Student: How does an antibody grip a site that mixes a bulky tryptophan, loop backbone and several positively charged arginines? The target is an acylphosphatase and the binder an Fv.

Target sequence: MAKKGVRVIFFGRVQGVWFRANTQRKASGAGLCGYVRNREDGSVEALFEGEEAAVRRVLDEISSGAGMGAALVERRQVEWVEPAGEHEGFVIARED

Starting design: VH: QVQLQESGPGLVKPSQTLSLTCTVSAYSISSRYAWNWIRQHPGKGLEWIGYIFPDGVTEYNPSLKSRVTISRDTSKNQFSLKLSSVTAADTAVYYCARSSGGGDIYSWGQGTTLTVSS VL: DIQMTQSPSSLSASVGDRVTITCRASQNVDYDVAWYQQKPGKVPKPLIYSADRLKSGVPSRFSGSGSGTDFTLTISSLQPEDVATYFCHQTLFPPSTFGAGTKLELK

Folding the sequences together gives this model.
């Protein structure tokens, strides 16, 4: 089964604002698999795997700040990737 | 290095508004980090009240949100807490604190005791 | 809100003893737990962040472990200056929440 995968790096006020928890809630609610984790440079990395339309909706919601509290996404880097299927559901991961 | 110092009235009567101020030294509150209020109830428990970011954005504990306002005065390098309609349950030591936000606390202030008593 | 249940609520131990204090989260908080030390009459001091990472300047006899729902703070060999109340703190979900504390005393 072909899924779409996207790796995103979110920049801005994205750490210390419960961004990972809110991202997990949105991604899980949309039926996506993958992960979200903090990076050492202050950004947040996420992998979203699932139906392309759902991936795009979740990305747009997070970037707009809807349901994200004090988080502010100022910029993102998006890379479409081959789905690995390594995650059951959407998880919060430890930084490298 | 970074120092935080609370100031406030010590005693407040029920139904009044508590007002506390935190003065920050050796670091500008306009630069970075979240600036928090946390309270410690007698003999036990710590409770996060809320924070304010350098740009003025706030978040509050939902249990207190209807009664809480956190604000800042960047010219004095201060941030403040107002808690309205206080009751005896609000008696606590109040700390201001610096964190990256909702994450772990890096620096705690000295604490100021507030007693709500008629 | 996530409940953080600390145990024991108090304990007494002798100098040189290995001390363990536990904290259980009411749901999975991954590694987002910090520990603070509050000595009598003093303000809390950070010890551990991210479950098992030691803050700079904290003696190596302190260590943290755990993930998910079960977390432990360990003092490998208790010293007199370790008399304090210890708090865990989950920081993944708003509002962040603290355990009720563990009061550690010398025997």
């Amino acid at each position: 089964m072909a899924k779409k995968g996207v790796r995103v790096i979110f920049f801005g006020r994205v750490q210390g604002v419960w961004f990972r928890a809110n991202t997990q809630r949105k991604a899980s609610g949309a039926g996506l698999c993958g992960y979200v984790r903090n990076r050492e440079d202050g950004s947040v990395e996420a992998l979203f795997e699932g139906e392309e339309a759902a991936v795009r909706r979740v990305l747009d919601e997070i970037s707009s700040g809807a349901g994200m509290g004090a988080a502010l996404v100022e910029r993102r880097q998006v890379e479409w990737v081959e789905p690995a299927g390594e995650h059951e559901g959407f998880v919060i991961a430890r930084e490298d | 290095q970074v120092q935080l110092q609370e100031s406030g009235p010590g005693l407040v009567k029920p139904s009044q508004t508590l007002s506390l101020t935190c003065t920050v030294s050796a670091y500008s509150i306009s630069s970075r980090y979240a600036w928090n209020w946390i309270r410690q109830h007698p003999g036990k428990g710590l409770e996060w009240i809320g924070y304010i970011f350098p740009d003025g954005v706030t978040e509050y504990n939902p249990s207190l949100k209807s009664r809480v306002t956190i604000s800042r005065d960047t010219s004095k390098n201060q941030f403040s807490l107002k808690l309205s309609s206080v009751t005896a349950a609000d008696t606590a030591v109040y700390y201001c604190a610096r964190s990256s936000g909702g994450g772990d606390i890096y620096s705690w202030g000295q604490g100021t005791t507030l007693t709500v008593s008629s | 809100d996530i409940q953080m249940t600390q145990s024991p609520s108090s304990l007494s131990a002798s100098v040189g003893d290995r001390v363990t204090i536990t904290c259980r989260a009411s749901q999975n908080v991954d590694y987002d737990v910090a520990w603070y030390q509050q000595k009598p009459g003093k303000v809390p001091k950070p010890l551990i962040y991210s479950a098992d990472r030691l803050k700079s300047g904290v003696p190596s006899r302190f260590s943290g472990s755990g993930s998910g729902t079960d977390f432990t703070l360990t003092i490998s060999s208790l010293q007199p200056e370790d008399v304090a109340t210890y708090f865990c703190h989950q920081t993944l979900f708003p509002p962040s929440t603290f355990g009720a504390g563990t009061k550690l005393e010398l025997k």

Tutor: It has to reconcile nonpolar packing with hydrogen bonding and charge pairing. All structures and binding changes here are computed, and none is confirmed by measurement. Numbering is sequential along each chain; binder residues carry VH or VL, and the others belong to the target. Each round is built on, and compared with, the best design so far.

Student: What is your best estimate: does VL S96P strengthen, weaken or preserve binding?

Tutor: Strengthens, by this estimate. In CDR-L3, VL Ser96 only grazes target Trp18, whereas proline rests against it. A nonpolar ring probably suits the indole better than a small hydroxyl does. The substitution is carried forward.

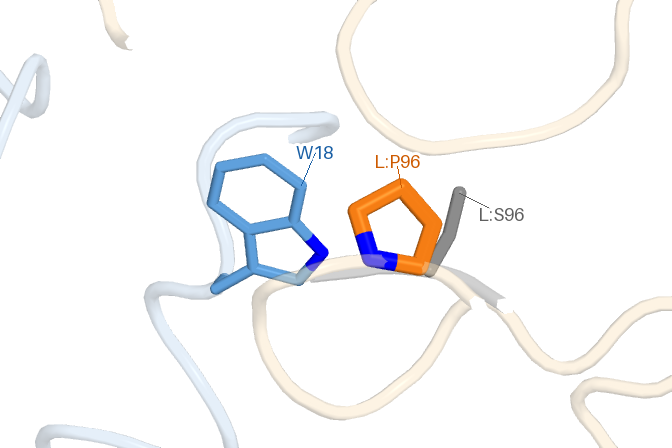
VL S96P beside Trp18, with the old side chain gray, the new one orange and target residues blue. Dashes in these pictures mark polar contacts in a single prediction; the description keeps to bonds found in a majority of the models.

Student: Evaluate the effect of VH G101S + VL T91V + VL L92V on affinity.

Tutor: Predicted affinity decreases sharply. Beforehand, VH Gly101 skims Gly16, the VL Thr91 backbone hydrogen-bonds to Trp18, and VL Leu92 lies against target Arg20 and Ile92. The variant cannot be placed reliably, so its contacts offer no explanation.

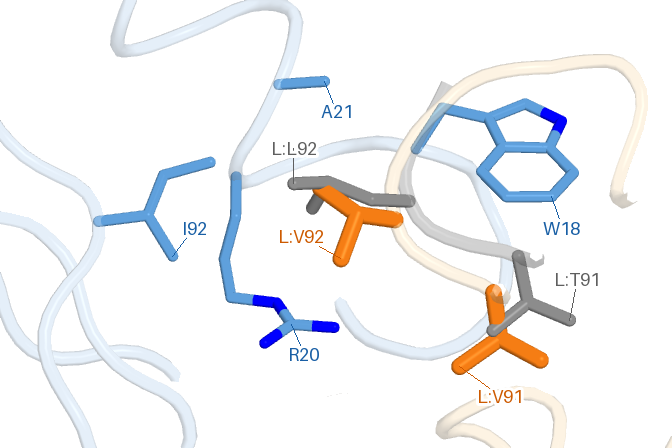
VL T91V and VL L92V with target Trp18, Arg20, Ala21 and Ile92.

Student: Does VH V57A + VH G102N improve or worsen binding?

Tutor: Worsens it, in the prediction. VH Ala57 keeps Arg13 but loses Ala70. In CDR-H3, VH Asn102 hydrogen-bonds to Asn38 and Glu95, replacing the glycine's backbone bond to Gly16, and VL Thr91 loses its bond to Trp18. The new polar contacts apparently fail to repay those losses.

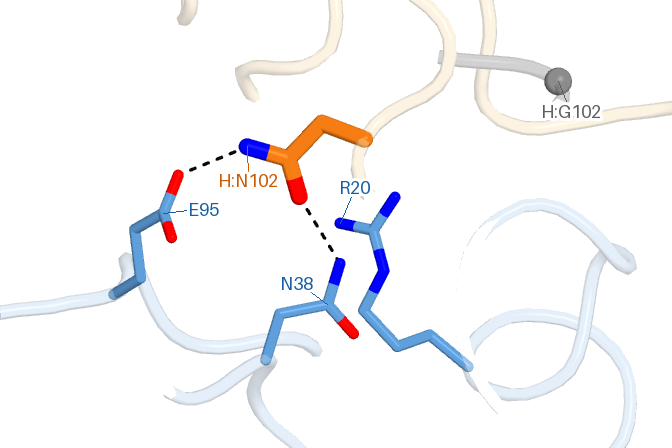
VH G102N near target Arg20, Asn38 and Glu95, with the old binder laid onto the new pose.

Student: Does VH S100G weaken or strengthen the grip?

Tutor: Neither, the modelled grip is essentially unchanged. Both residues only brush Gly16. The backbone bond to Gly16 passes from VH Gly102 to VH Gly101, among other shifts that seem to balance out. The substitution is not kept.

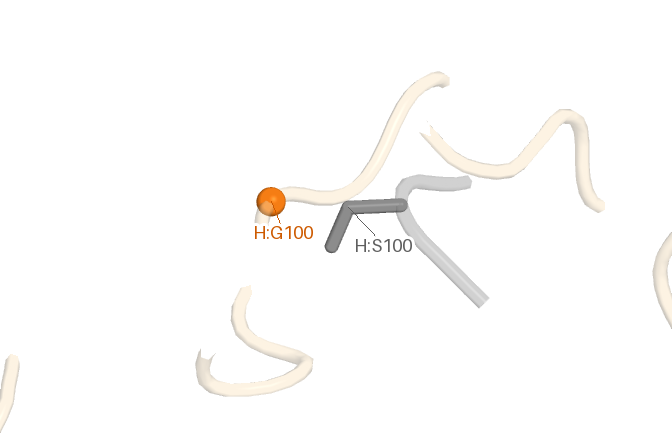
VH S100G, with no target residue close enough to draw.

Student: I need to at least match the best design so far. Does VH D55Q clear that bar?

Tutor: No, it is predicted to fall short. VH Asp55 in CDR-H2 forms a salt bridge with Arg13, while neutral glutamine finds no lasting partner, and VH Val57 also slips off that arginine. The negative charge probably matters here.

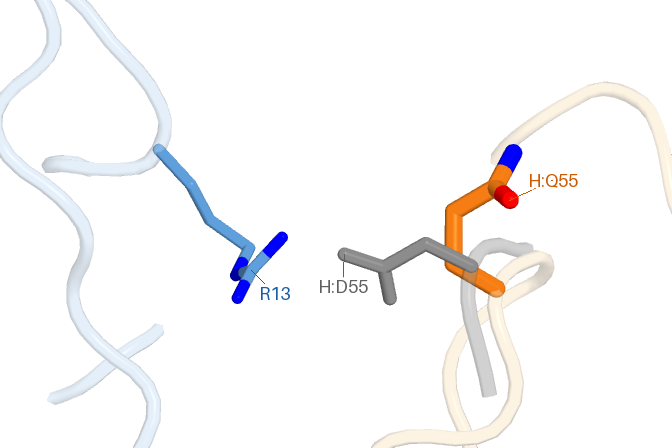
VH D55Q beside target Arg13.

Student: If we make VH E59Q + VL P96V, do we lose affinity?

Tutor: Yes, computed affinity falls. VH Gln59 still meets Trp18 and Ala70, but lacks the glutamate's contact with Gly69 and hydrogen bond to the Ala70 backbone. VL Val96 still touches Trp18, though without proline's rigidity. Either change could be responsible.

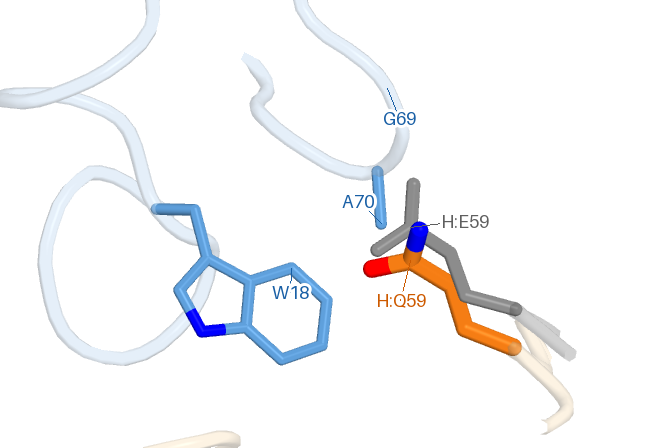
VH E59Q with target Trp18, Gly69 and Ala70.

Student: Would you estimate that VH Y51L + VL D32F strengthens, weakens or preserves binding?

Tutor: Weakens greatly, by this estimate. VH Tyr51 in CDR-H2 leans on Trp18 and hydrogen-bonds to the Gly16 backbone; leucine does neither. In CDR-L1, VL Phe32 touches target Arg20 and Ile92 but forfeits the aspartate's salt bridge to Arg20. Nonpolar bulk seems a poor replacement for these polar pairings.

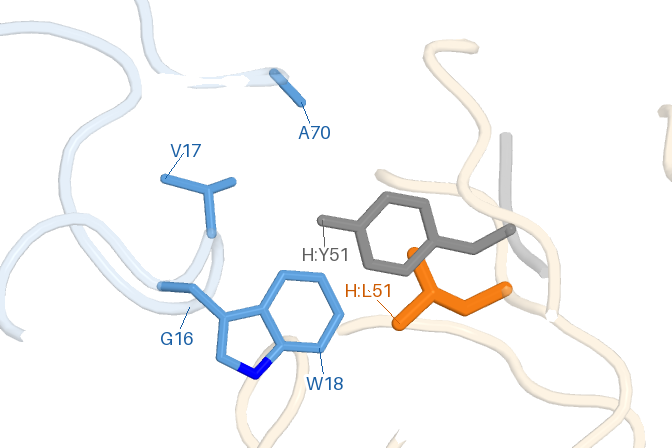
VH Y51L with target Gly16, Val17, Trp18 and Ala70.

Student: Evaluate VH G102R + VL Y31F + VL L92P for affinity.

Tutor: Expected affinity decreases. VH Arg102 gains a salt bridge to Glu95 as the Gly16 bond moves to VH Gly101, and VL Phe31 extends its contact from target Arg94 to Ile92 and Ala93. VL Pro92, however, gives up the leucine's packing on target Arg20 and Ile92, which may outweigh those gains.

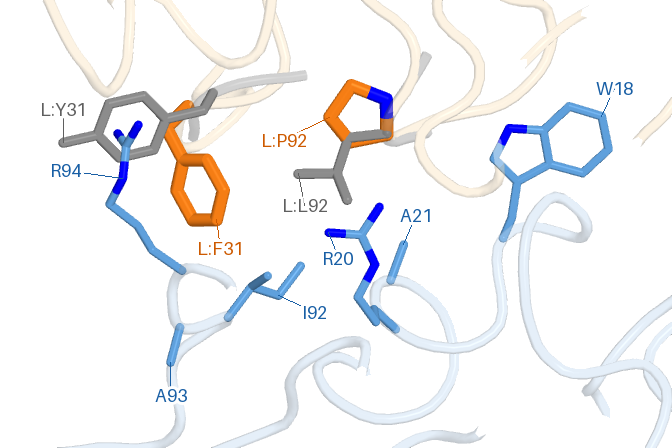
VL Y31F and VL L92P with target Trp18, Arg20, Ala21, Ile92, Ala93 and Arg94.

Student: Can you tell me whether VH A34G + VL D30S + VL P94Y improves or worsens binding?

Tutor: Improves it, as modelled, and all three are carried forward. VL Ser30 settles against target Ile92, which the aspartate hardly reaches. VL Tyr94 contacts Trp18 as the proline does, but offers an aromatic face. VH position 34 has no stable contact either way. Better nonpolar packing may explain the gain despite the loss of the VL Thr91 bond to Trp18, but no single substitution can be credited.

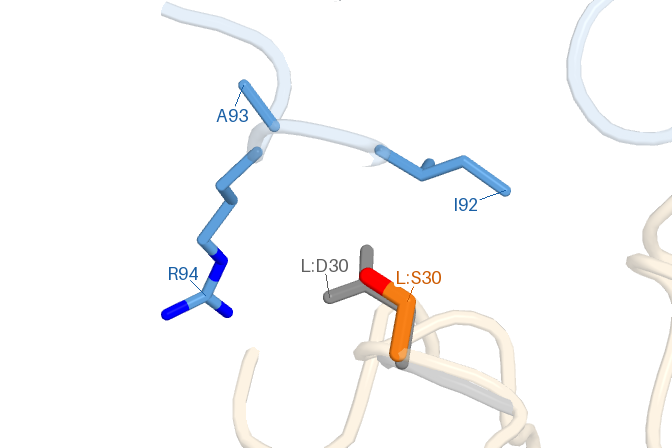
VL D30S with target Ile92, Ala93 and Arg94.

Student: Does VH G101Q + VL F93N + VL Y94R loosen or tighten the grip?

Tutor: Loosens it greatly, by prediction. VL Asn93 trades the phenylalanine's packing on Ala21 for glancing contacts, and VL Arg94 puts a charge against Trp18. VH Gln101 only skims the target, and the neighboring backbone bond to Gly16 disappears. Any of these could contribute.

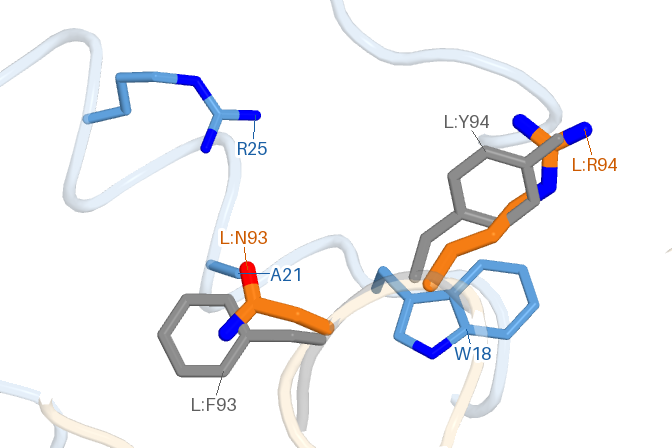
VL F93N and VL Y94R with target Trp18, Ala21 and Arg25.

Student: Is VH S100Y + VL D52Y + VL L92V at least as good as the best design so far?

Tutor: No, it is predicted to fall far short, and no trustworthy pose emerges. It removes the CDR-L2 aspartate that pairs with target Arg94, shortens VL Leu92 and adds bulk near Gly16. Both variants containing VL L92V fare very poorly, but neither isolates it.

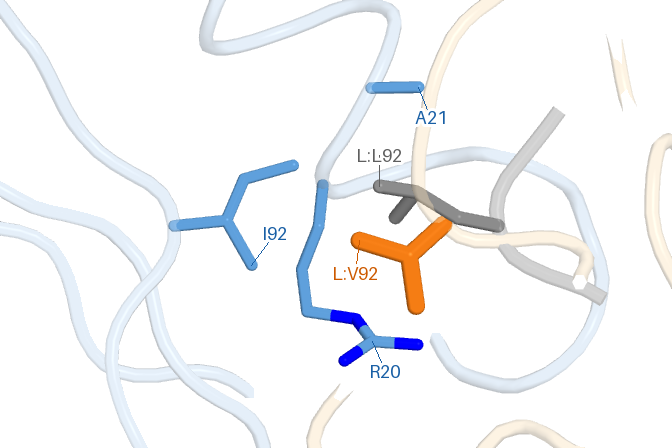
VL L92V with target Arg20, Ala21 and Ile92.

Student: If we make VL S30D + VL Y94P + VL P96S, do we lose affinity?

Tutor: Yes, predicted affinity falls steeply. This restores the starting VL. VL Asp30 and VL Pro94 still reach target Ile92 and Trp18 respectively, but VL Ser96 scarcely meets Trp18. That fits the first round, although the loss belongs to the three reversions together.

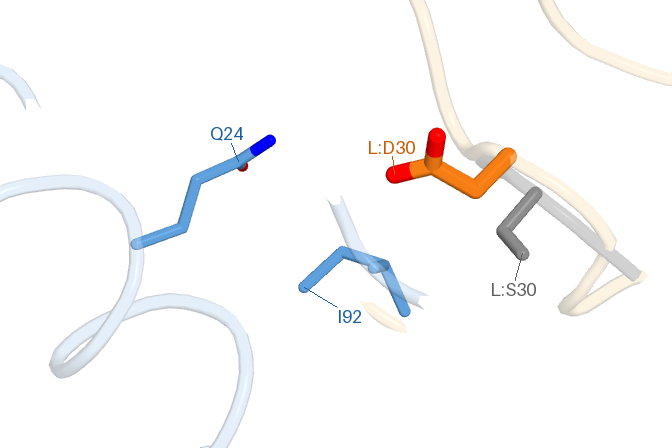
VL S30D with target Gln24 and Ile92.

Student: What is your estimate for VH V57A alone: is binding strengthened, weakened or preserved?

Tutor: Preserved, by this estimate, though the substitution is not kept. Alanine touches Arg13 as valine does, so the extra methyl groups seem dispensable. This points toward VH G102N as the trouble in the third round, although the background now differs.

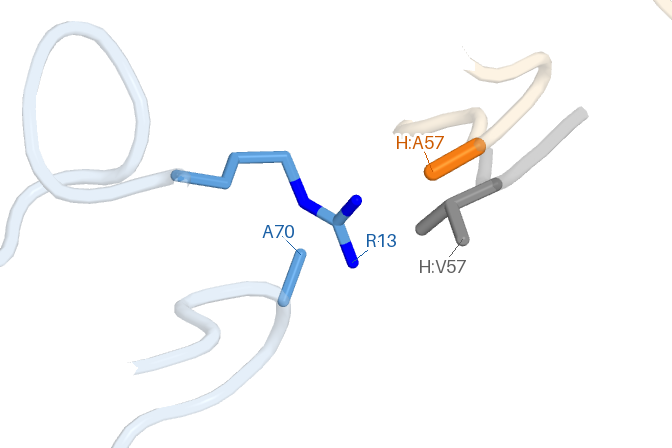
VH V57A with target Arg13 and Ala70.

Student: Evaluate the effect of VL Y31W + VL R53W on affinity.

Tutor: Computed affinity decreases sharply. VL Trp31 keeps the tyrosine's contact with target Arg94 and adds Ala93. VL Trp53 removes a positive charge near that arginine but makes no stable contact. These contacts do not explain so large a loss.

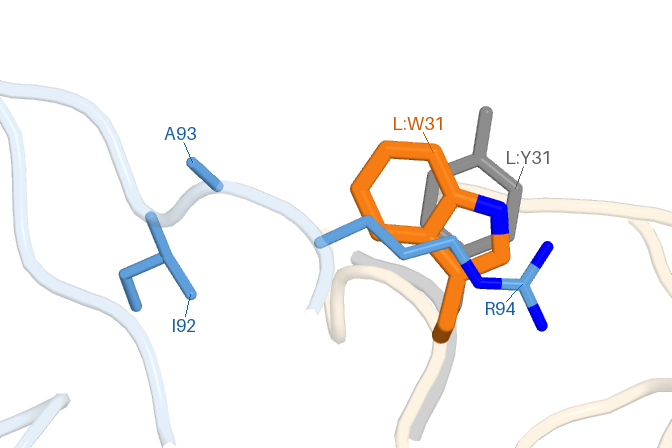
VL Y31W with target Ile92, Ala93 and Arg94.

Student: Does VH E59F + VL L92F + VL Y94L improve or worsen binding?

Tutor: Worsens it greatly, in the prediction. The old residues meet Ala70, the patch around Arg20, and Trp18, respectively. The phenylalanines might crowd the interface, but without a dependable pose that remains a guess.

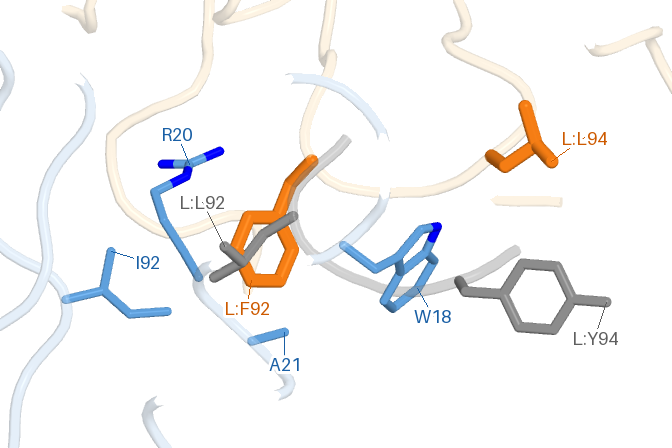
VL L92F and VL Y94L with target Trp18, Arg20, Ala21 and Ile92.

Student: Does VL L92I weaken or strengthen the grip?

Tutor: Weakens it, as modelled. VL Leu92 spans target Arg20, Ala21 and Ile92, whereas isoleucine misses Ala21. The two are equal in size, so shape probably matters: isoleucine, like valine, branches closer to the backbone.

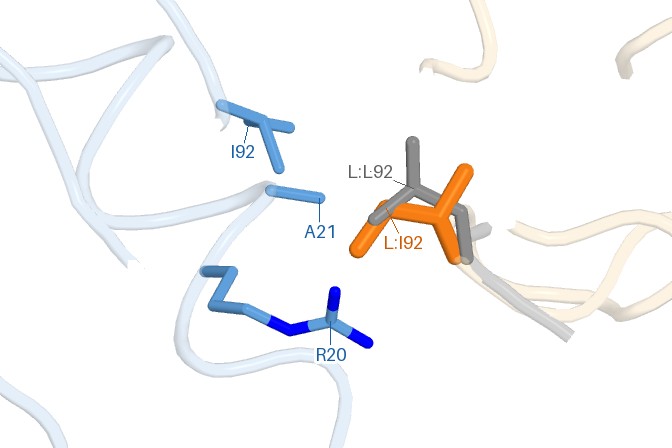
VL L92I with target Arg20, Ala21 and Ile92.

Student: Does VL R53E clear the bar set by the best design so far?

Tutor: Yes, it is predicted to match it, but is not carried forward. In CDR-L2, glutamate turns a like-charge encounter with target Arg94 into a salt bridge. The contacts suggest a gain that does not appear; perhaps the cost of shedding water offsets the attraction.

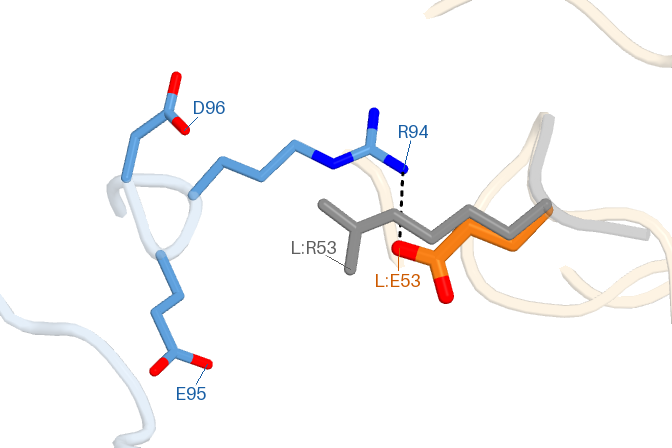
VL R53E with target Arg94, Glu95 and Asp96.

Student: If we make VH R32G + VH S100G, do we lose affinity?

Tutor: No, we gain it, by prediction, and both are kept. VH position 32 in CDR-H1 has no stable contact before or after, and VH Gly100 still only brushes Gly16. Elsewhere, VH Tyr33 now meets Gln15, VH Asp55 adds packing against Arg13, and the Gly16 bond moves to VH Gly101. The glycines may let the loops settle, and removing an arginine may suit this positive site. VH S100G alone is neutral in an earlier background, but VH R32G is never isolated.

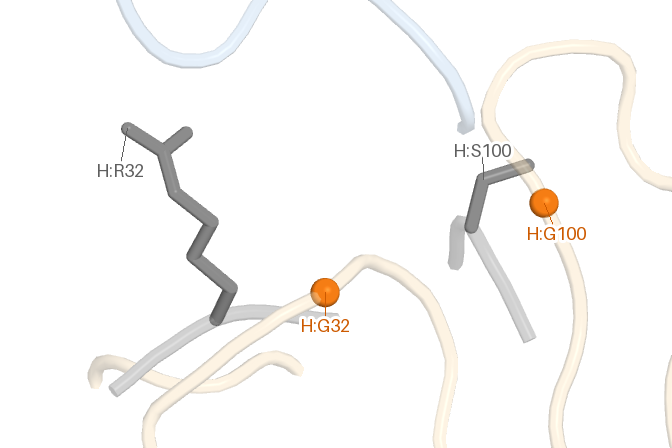
VH R32G and VH S100G, with no target residue close enough to draw.

Student: Which design is best overall?

Tutor: That one, predicted to bind far better than the start. It carries VH R32G + VH A34G + VH S100G + VL D30S + VL P94Y + VL S96P.

Final design: VH: QVQLQESGPGLVKPSQTLSLTCTVSAYSISSGYGWNWIRQHPGKGLEWIGYIFPDGVTEYNPSLKSRVTISRDTSKNQFSLKLSSVTAADTAVYYCARSGGGGDIYSWGQGTTLTVSS VL: DIQMTQSPSSLSASVGDRVTITCRASQNVSYDVAWYQQKPGKVPKPLIYSADRLKSGVPSRFSGSGSGTDFTLTISSLQPEDVATYFCHQTLFYPPTFGAGTKLELK

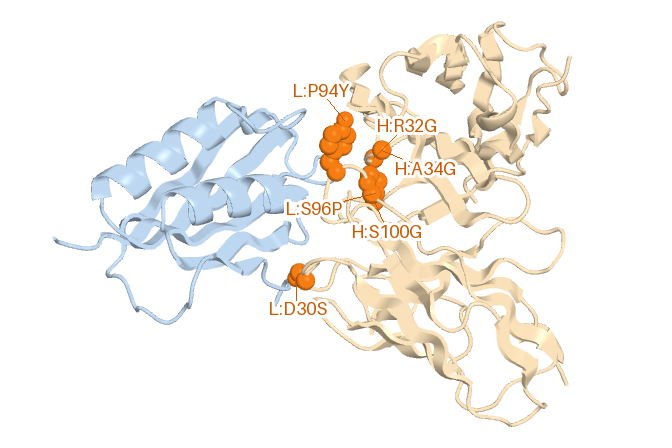
The final complex, with the target pale blue, the binder pale orange and side chains that differ from the start as orange spheres.

Student: What does this target want from a binder?

Tutor: The predictions favor rings around Trp18, supplied by VH Trp48, VH Tyr51, VL Tyr94 and VL Pro96, with VL Phe93 on nearby Ala21. They favor leucine at VL position 92, and the best design places a small, uncharged VL Ser30 against target Ile92. Carboxylates meet the target's arginines: VH Asp55 with Arg13, VL Asp32 with Arg20 and VL Asp52 with Arg94, though only the first is tested alone. A glycine-rich CDR-H3 offers its backbone to Gly16.

They disfavor variants that remove those aspartates, reshape VL Leu92, or add side chains at VH positions 101 and 102, although much of that evidence comes from combined substitutions. VH position 57 tolerates alanine and VL position 53 glutamate, and an extra salt bridge alone is no promise of stronger predicted binding.